The target was acyl carrier protein from Verrucomicrobiaceae.

Target sequence: MKVEARLKKIIVDQLGVTADKVVLTADLFKDLGADSLDAVELVMACEEEFNLSIRDEDAAKIRTVGDTLKTLIELGAR

Starting nanobody, numbered sequentially along the chain: QVQLVESGGGSVQAGGSLRLSCAASGNTDRISIWGWFRQGPGKEREGVASILEVFSATYYTDSVKGRFTISQDNAKNTIYLQMNSLKPEDTAMYFCAGIDLSGFELGNFDAFVYWGRGTQVTVSS

Backbone model:
């Protein structure tokens, strides 16, 4: 399954939103309803799925679904 | 191997419409971003529109925004370019193209790897 499809599924599952809400420009907090705990759990789920380590400074840059995808690709998600 | 085959080109009067199709076959699982490009007489090839398949996220160059629509039919492994309000300056060979996510940037037309043979679109005054 493609990286982008796996990320979309993680967001749907972790935030309890429908797939049609998960668009690249969607803000995880403002648009998808994540709180700070949701953000931590989302990052941990991504680390586990992609076998990556996401440093706090990289996680702090994440606002949108697209930011998340870009960060994962830059860290070598496959 | 990935094979991309364009169709739907032809001649049309200014103001008219055409719909281009790109049928993809082979190992298309490695393509995440699809694009349409065009090359006019004596011009460099340029990106026209792109789509990130999983999110249906689209990008259009300014010259076609509002007139052209890129879309997809996942069941048919086919990408479309609906071209409305055509102008003589839209006359070009149109190419379908694809790329994986490495170096992802939706509006970046420089990194496409998989290419079709093209289909000619001619718009007369």
């Amino acid at each position: 399954m493609k990286v982008e499809a796996r990320l979309k599924k993680i967001i749907v599952d972790q935030l309890g939103v429908t797939a049609d809400k998960v668009v690249l420009t969607a803000d995880l907090f403002k648009d998808l309803g994540a709180d700070s705990l949701d953000a931590v759990e989302l990052v941990m789920a991504c680390e586990e799925e992609f076998n990556l380590s996401i440093r706090d400074e990289d996680a702090a840059k994440i606002r949108t679904v697209g930011d998340t995808l870009k960060t994962l690709i830059e860290l070598g998600a496959r | 191997q990935v094979q991309l085959v364009e169709s739907g080109g032809g001649s049309v009067q200014a103001g008219g419409s055409l719909r281009l199709s790109c049928a993809a076959s082979g190992n298309t699982d490695r393509i995440s971003i699809w694009g349409w490009f065009r090359q006019g007489p004596g011009k460099e090839r340029e990106g026209v529109a792109s789509i990130l398949e999983v999110f249906s996220a689209t990008y259009y160059t300014d010259s076609v925004k509002g007139r052209f629509t890129i879309s997809q039919d996942n069941a048919k492994n086919t990408i479309y370019l609906q071209m409305n309000s055509l102008k003589p300056e839209d006359t070009a060979m149109y190419f379908c193209a694809g790329i994986d996510l490495s170096g992802f940037e939706l509006g970046n037309f420089d990194a496409f790897v998989y290419w079709g043979r093209g289909t000619q679109v001619t718009v007369s005054s």

All the structures and outcomes that follow are computed predictions, and none was measured in an experiment.

## Variant 1

We begin with Ile31→Val and Phe55→Met. In the binder's CDR1, Ile31 made a backbone hydrogen bond to target Lys2, while in CDR2, Phe55 nestled among target Glu4, Lys8, Val22, Leu24 and Val65.

This variant's predicted engagement with the target faded sharply, so the starting sequence remained the working design. No reliable bound arrangement emerged. Flexible methionine may have been a poor substitute for a broad ring, although Val31 could share the blame.

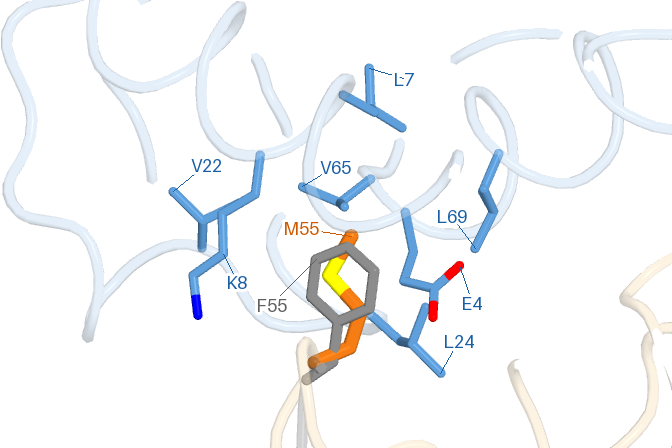
Phe55→Met near target Glu4, Lys8, Leu24 and Val65, with the old side chain in gray, the new one in orange and target residues in blue. Each close-up shows one of several predicted models, with close polar atoms joined by dashes; the discussion ignores those that don't recur across predictions.

## Variant 2

Next came Phe55→Lys and Leu101→Lys. The ring lay in the patch around target Leu24 and Val65, and Leu101, in CDR3, rested against target Glu4 and Ile73.

Carrying both lysines, the binder was predicted to bind far worse than the working design. It could not be placed with confidence, perhaps because burying charges where hydrophobic side chains had been was too costly.

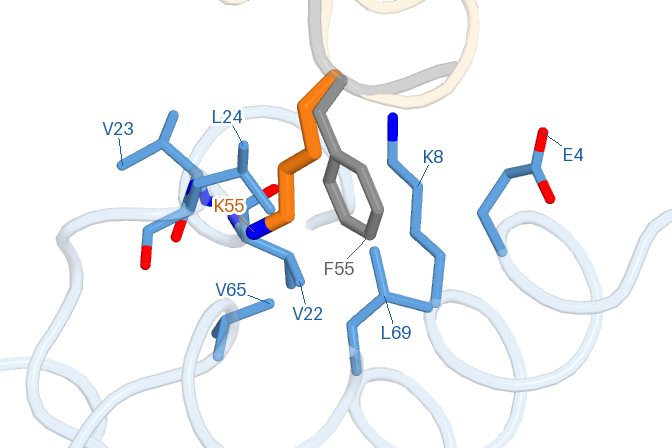
Phe55→Lys, overlaid on the earlier pose, near target Glu4, Lys8, Leu24 and Val65.

## Variant 3

Ile31→Tyr and Ala57→Arg enlarged two side chains. Ile31 had its backbone bond to target Lys2, and Ala57, in CDR2, sat against target Leu24.

Versus the working design, the pair bound far worse in the prediction, and no trustworthy complex formed. Arginine may have been too large for alanine's place, but its effect could not be separated from the tyrosine's.

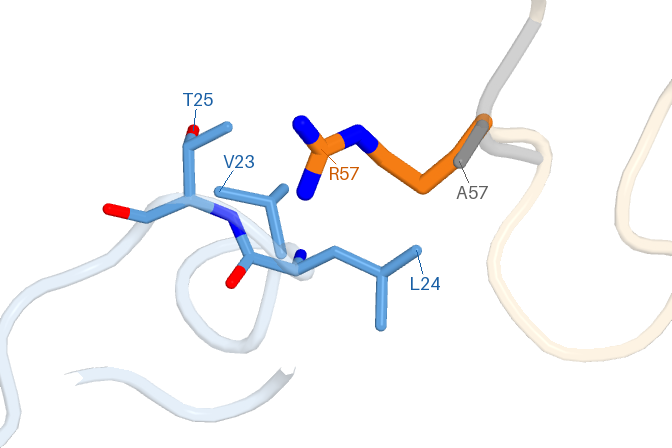
Ala57→Arg, overlaid on the earlier pose, beside target Val23, Leu24 and Thr25.

## Variant 4

Asp29→Ser changed a CDR1 residue that only grazed target Lys2.

Predicted engagement intensified, and this variant became the working design. Ser29 still just grazed Lys2, but contacts shifted elsewhere. Binder Leu52 traded target Leu24 for Glu4, binder Val54 settled against target Lys8, and binder Leu101 reached target Val3. Meanwhile, binder Glu53 lost its salt bridge to target Lys2. This mixed exchange offered no clear explanation for the gain.

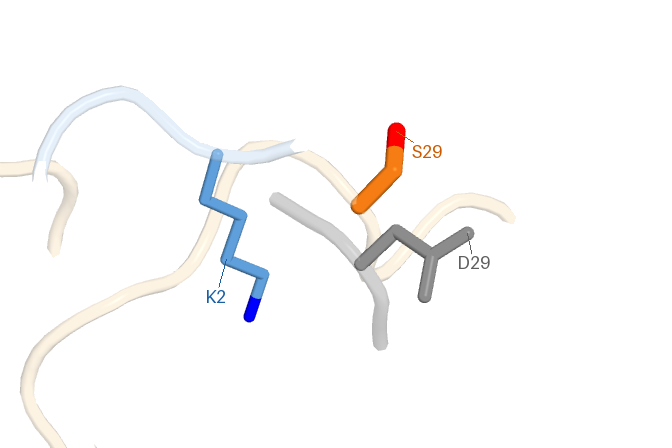
Asp29→Ser beside target Lys2.

## Variant 5

Asn108→Asp put a negative charge at a CDR3 position that had no lasting contact with the target.

With this aspartate, the binder was expected to bind worse than the working design, so Asn108 stayed. The new residue made no stable contact either. The cost may have been indirect, through loop shape or overall charge.

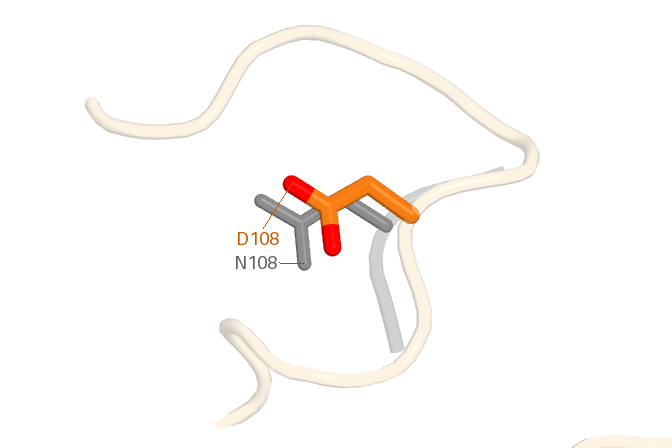
Asn108→Asp, with no target residue close enough to draw.

## Variant 6

Ser32→Asp came with Phe55→Arg. Ser32, in CDR1, hydrogen-bonded to target Glu4, which also bordered the binder's Phe55.

Against the working design, modelled binding was far weaker, and the binder found no convincing position. Aspartate might have repelled target Glu4, and arginine might have suited the patch beside target Lys8 poorly. Either could account for the loss.

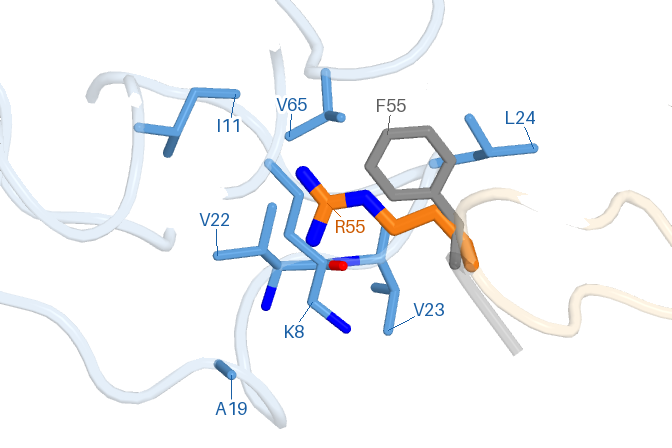
Phe55→Arg, overlaid on the earlier pose, near target Lys8, Ile11, Val22 and Leu24.

## Variant 7

Now consider Ser29→Glu and Leu101→Ile. Ser29 brushed target Lys2, while Leu101 lay against target Val3, Glu4 and Ile73.

The variant's computed engagement strengthened, and both substitutions entered the working design. Glu29 remained marginal, and Ile101 kept target Glu4 and Ile73 but let go of Val3. Binder Leu52 returned from target Glu4 to Leu24, and binder Glu53 regained its salt bridge with target Lys2. Those restored contacts may have helped, though neither substitution could be credited alone.

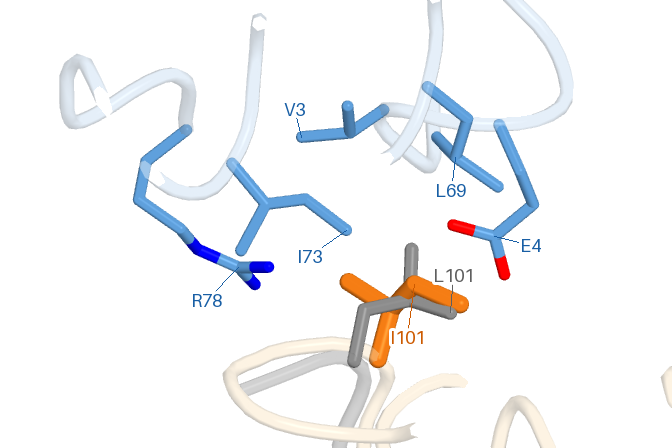
Leu101→Ile near target Val3, Glu4, Leu69 and Ile73.

## Variant 8

Ser56→Asp in CDR2 and Ile99→Thr in CDR3 altered two residues that had no consistent contact with the target.

Carrying this pair, the binder was predicted to bind better, and both were kept in the working design. Neither new residue held on to the target, so direct contacts did not explain the improvement.

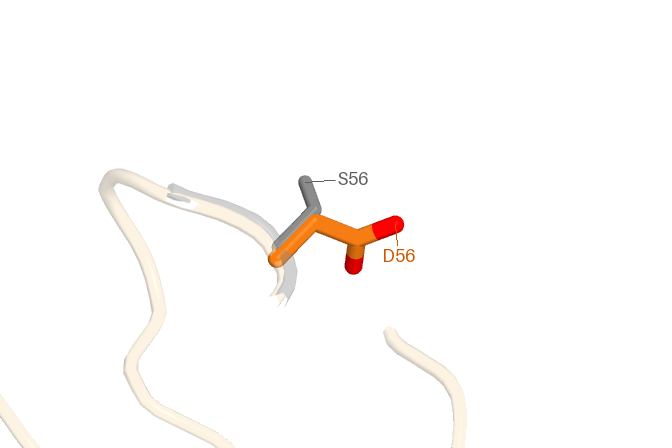
Ser56→Asp, with no target residue within drawing range.

## Variant 9

Glu29→Trp and Ile31→Gln both fell near target Lys2, which Glu29 skimmed and Ile31 held through a backbone hydrogen bond.

Compared with the working design, the variant was modelled to bind worse and was set aside. Trp29 also merely skimmed Lys2, and Gln31 preserved the backbone bond. With the contacts unchanged, the cause remained unclear.

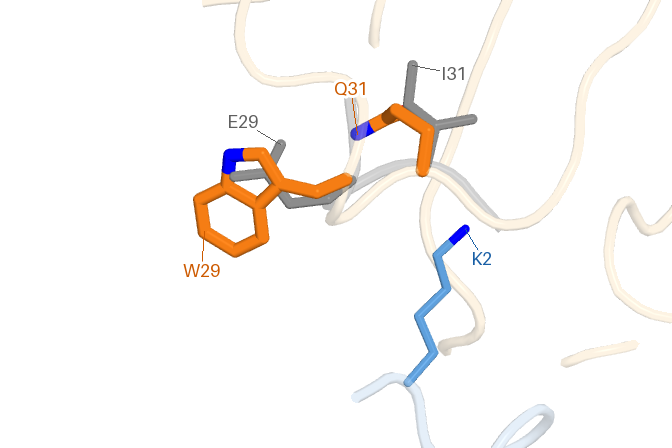
Ile31→Gln and Glu29→Trp beside target Lys2.

## Variant 10

Trp34→Met replaced a large CDR1 residue that made no sustained contact with the target.

Predicted engagement remained about steady, and the working design kept Trp34. Methionine made no regular contact either, which suggests that the interface depended little on this particular ring.

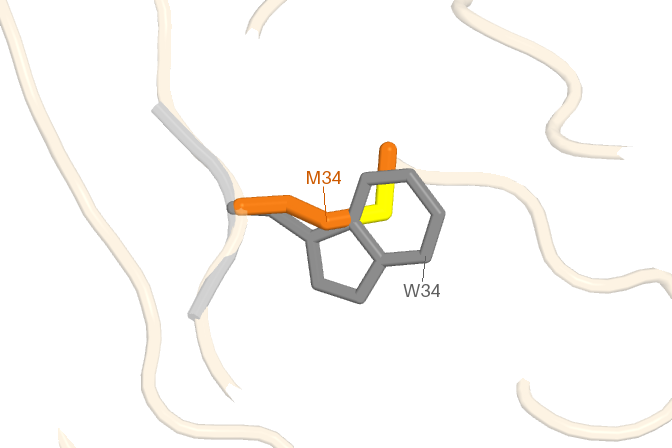
Trp34→Met, with no target residue near enough to show.

## Variant 11

Phe55→Asn was paired with Ser102→Lys. Phe55 covered target Val22, Leu24 and Val65, whereas Ser102, in CDR3, had only a glancing contact with target Ile73.

With these substitutions, the binder was expected to bind far worse than the working design. Its placement became uncertain. A small, polar asparagine probably could not replace the ring's hydrophobic surface, though the lysine may also have hurt.

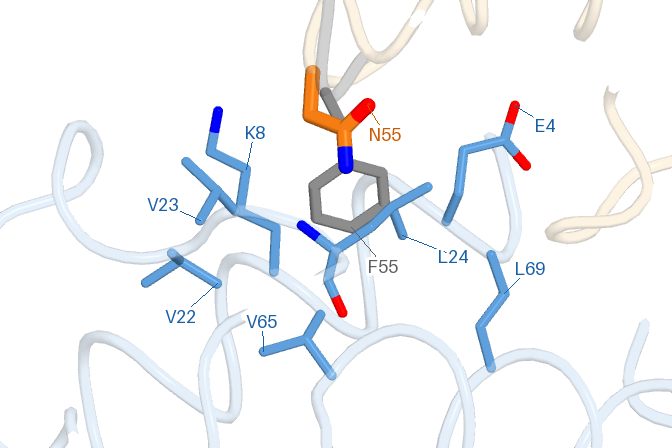
Phe55→Asn, overlaid on the earlier pose, near target Lys8, Val22, Leu24 and Val65.

## Variant 12

Phe55→Gln and Ala57→Arg changed two CDR2 residues that both leaned on target Leu24.

Relative to the working design, computed binding was much poorer, with no dependable structure to inspect. Both substitutions brought polar groups toward a hydrophobic surface, a plausible reason for the loss.

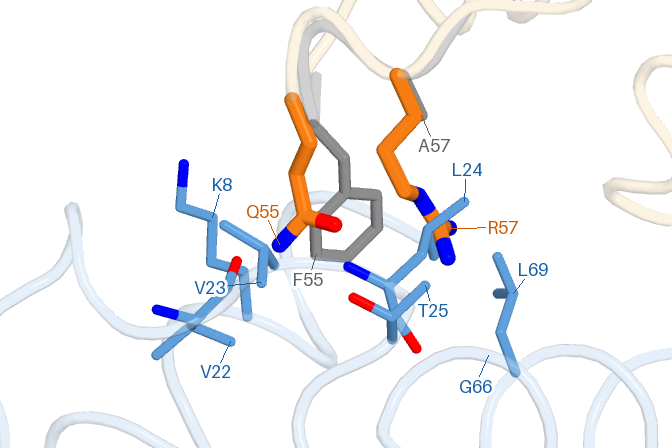
Phe55→Gln and Ala57→Arg, overlaid on the earlier pose, near target Lys8, Val22, Leu24 and Thr25.

## Variant 13

Ser32→Asn and Phe55→Ile replaced the serine bonded to target Glu4 and the ring seated between target Lys8 and Leu24.

The variant's modelled engagement fell far below the working design's, and no clear binding mode emerged. Isoleucine is hydrophobic but not flat, so shape may matter at position 55. Equally, the longer asparagine may have disrupted the hydrogen bond.

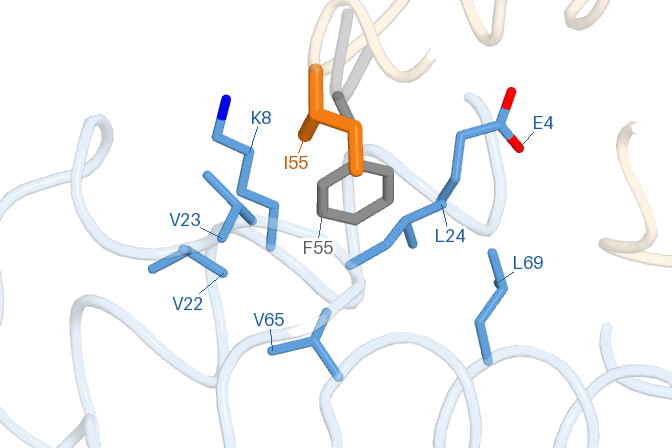
Phe55→Ile, overlaid on the earlier pose, near target Glu4, Lys8, Leu24 and Val65.

## Variant 14

Val54→Pro and Phe55→Ser changed neighbours in CDR2. Val54 touched target Glu4 and Ala5 and made a backbone hydrogen bond to target Lys8, while Phe55 filled the adjoining patch.

Bearing both, the binder was predicted to bind much more weakly than the working design, and it lacked a credible position on the target. Proline may have distorted the loop, and serine would probably have left the ring's space largely empty.

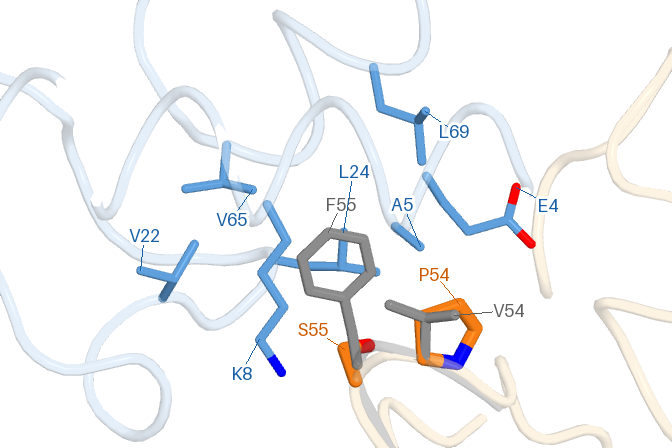
Phe55→Ser and Val54→Pro, overlaid on the earlier pose, near target Glu4, Ala5, Lys8 and Leu24.

## Variant 15

In CDR3, Phe104→Met accompanied Leu106→His. By now Phe104 spanned target Leu24, Leu69 and Ile73, and Leu106 lightly brushed target Leu24.

Versus the working design, the pair was expected to bind worse. Met104 retained only target Leu69, and His106 made no persistent contact. Reduced hydrophobic coverage was the likely cause.

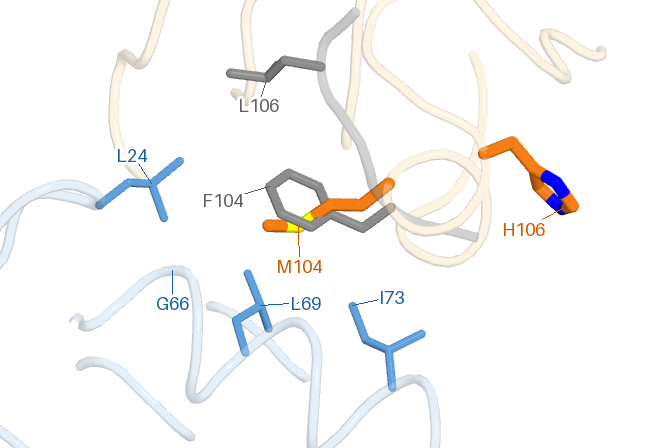
Phe104→Met and Leu106→His near target Leu24, Gly66, Leu69 and Ile73.

## Variant 16

Ala57→Ile and Leu106→Phe added hydrophobic bulk around target Leu24, which Ala57 pressed against and Leu106 only just reached.

Predicted engagement dropped steeply from that of the working design. Phe106 did settle onto target Leu24, but Ile57 had no stable contact, and binder Leu52 lost its hold on that leucine. The larger side chains may have crowded out a better arrangement.

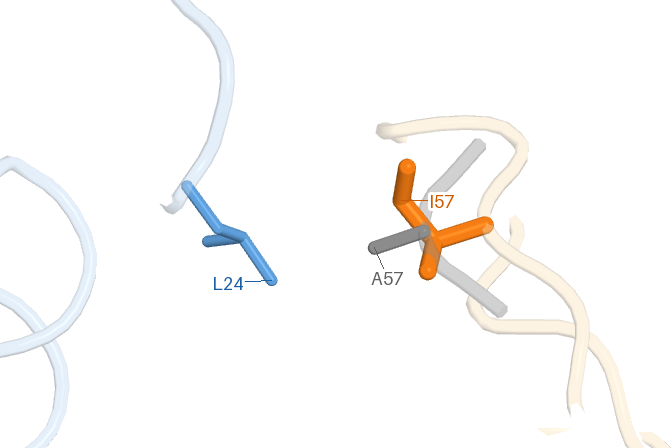
Ala57→Ile beside target Leu24.

## Variant 17

Leu52→Arg came with Ile101→Ala. Leu52, in CDR2, rested on target Leu24, and Ile101 on target Glu4 and Ile73.

Carrying these, the binder was computed to bind far worse than the working design. Arg52 lay against target Glu4 and formed a salt bridge with it, but Ala101 lost touch with the target. Binder Ser32 and Val54 also lost their hydrogen bonds, and binder Ala57 left target Leu24. The new salt bridge apparently could not repay those losses.

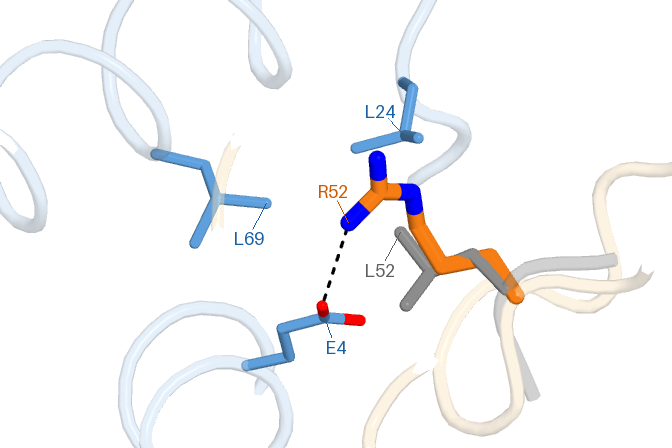
Leu52→Arg near target Glu4, Leu24 and Leu69.

## Variant 18

Ala57→Phe and Ile101→Tyr introduced rings where alanine had met target Leu24 and isoleucine had met target Glu4 and Ile73.

Against the working design, predicted binding was far worse, and the complex could not be modelled reliably. One or both rings may have been too bulky for the available space.

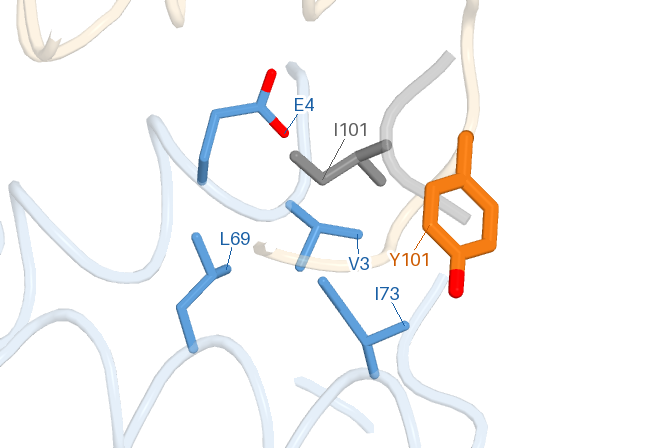
Ile101→Tyr, overlaid on the earlier pose, near target Val3, Glu4, Leu69 and Ile73.

## What the predictions favored

The best design overall was variant 8, which differed from the start by Asp29→Glu, Ser56→Asp, Ile99→Thr and Leu101→Ile. It was predicted to bind far better than the starting nanobody, with a confidently modelled interface.

Final sequence: QVQLVESGGGSVQAGGSLRLSCAASGNTERISIWGWFRQGPGKEREGVASILEVFDATYYTDSVKGRFTISQDNAKNTIYLQMNSLKPEDTAMYFCAGTDISGFELGNFDAFVYWGRGTQVTVSS

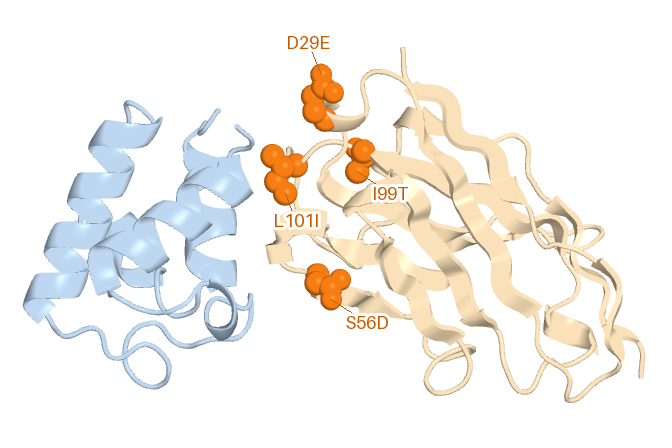
The final complex, with the target in pale blue, the binder in pale orange and the side chains that differ from the start as orange spheres.

So what did this target want? The predictions favored a closely fitted hydrophobic centre. Binder Phe55 covered target Val22, Leu24 and Val65, and binder Phe104 spanned target Leu24, Leu69 and Ile73. Around these rings, the binder did best with aliphatic Leu52 and small Ala57 against target Leu24, compact Val54 against target Glu4 and Ala5, and medium-sized Ile101 against target Glu4 and Ile73.

Polar contacts completed the fit. Binder Ser32 hydrogen-bonded to target Glu4, acidic binder Glu53 paired with target Lys2, and binder Ile31 and Val54 made backbone bonds to target Lys2 and Lys8, respectively.

Every variant that replaced Phe55 or enlarged Ala57 fared far worse, although each carried a second substitution. With that caution, the predictions favored keeping both phenylalanines, and avoiding charge in the hydrophobic centre, bulk at position 57, and tiny or aromatic residues at position 101. The gains came from variants that preserved the centre's chemistry and adjusted residues at or beyond its edge.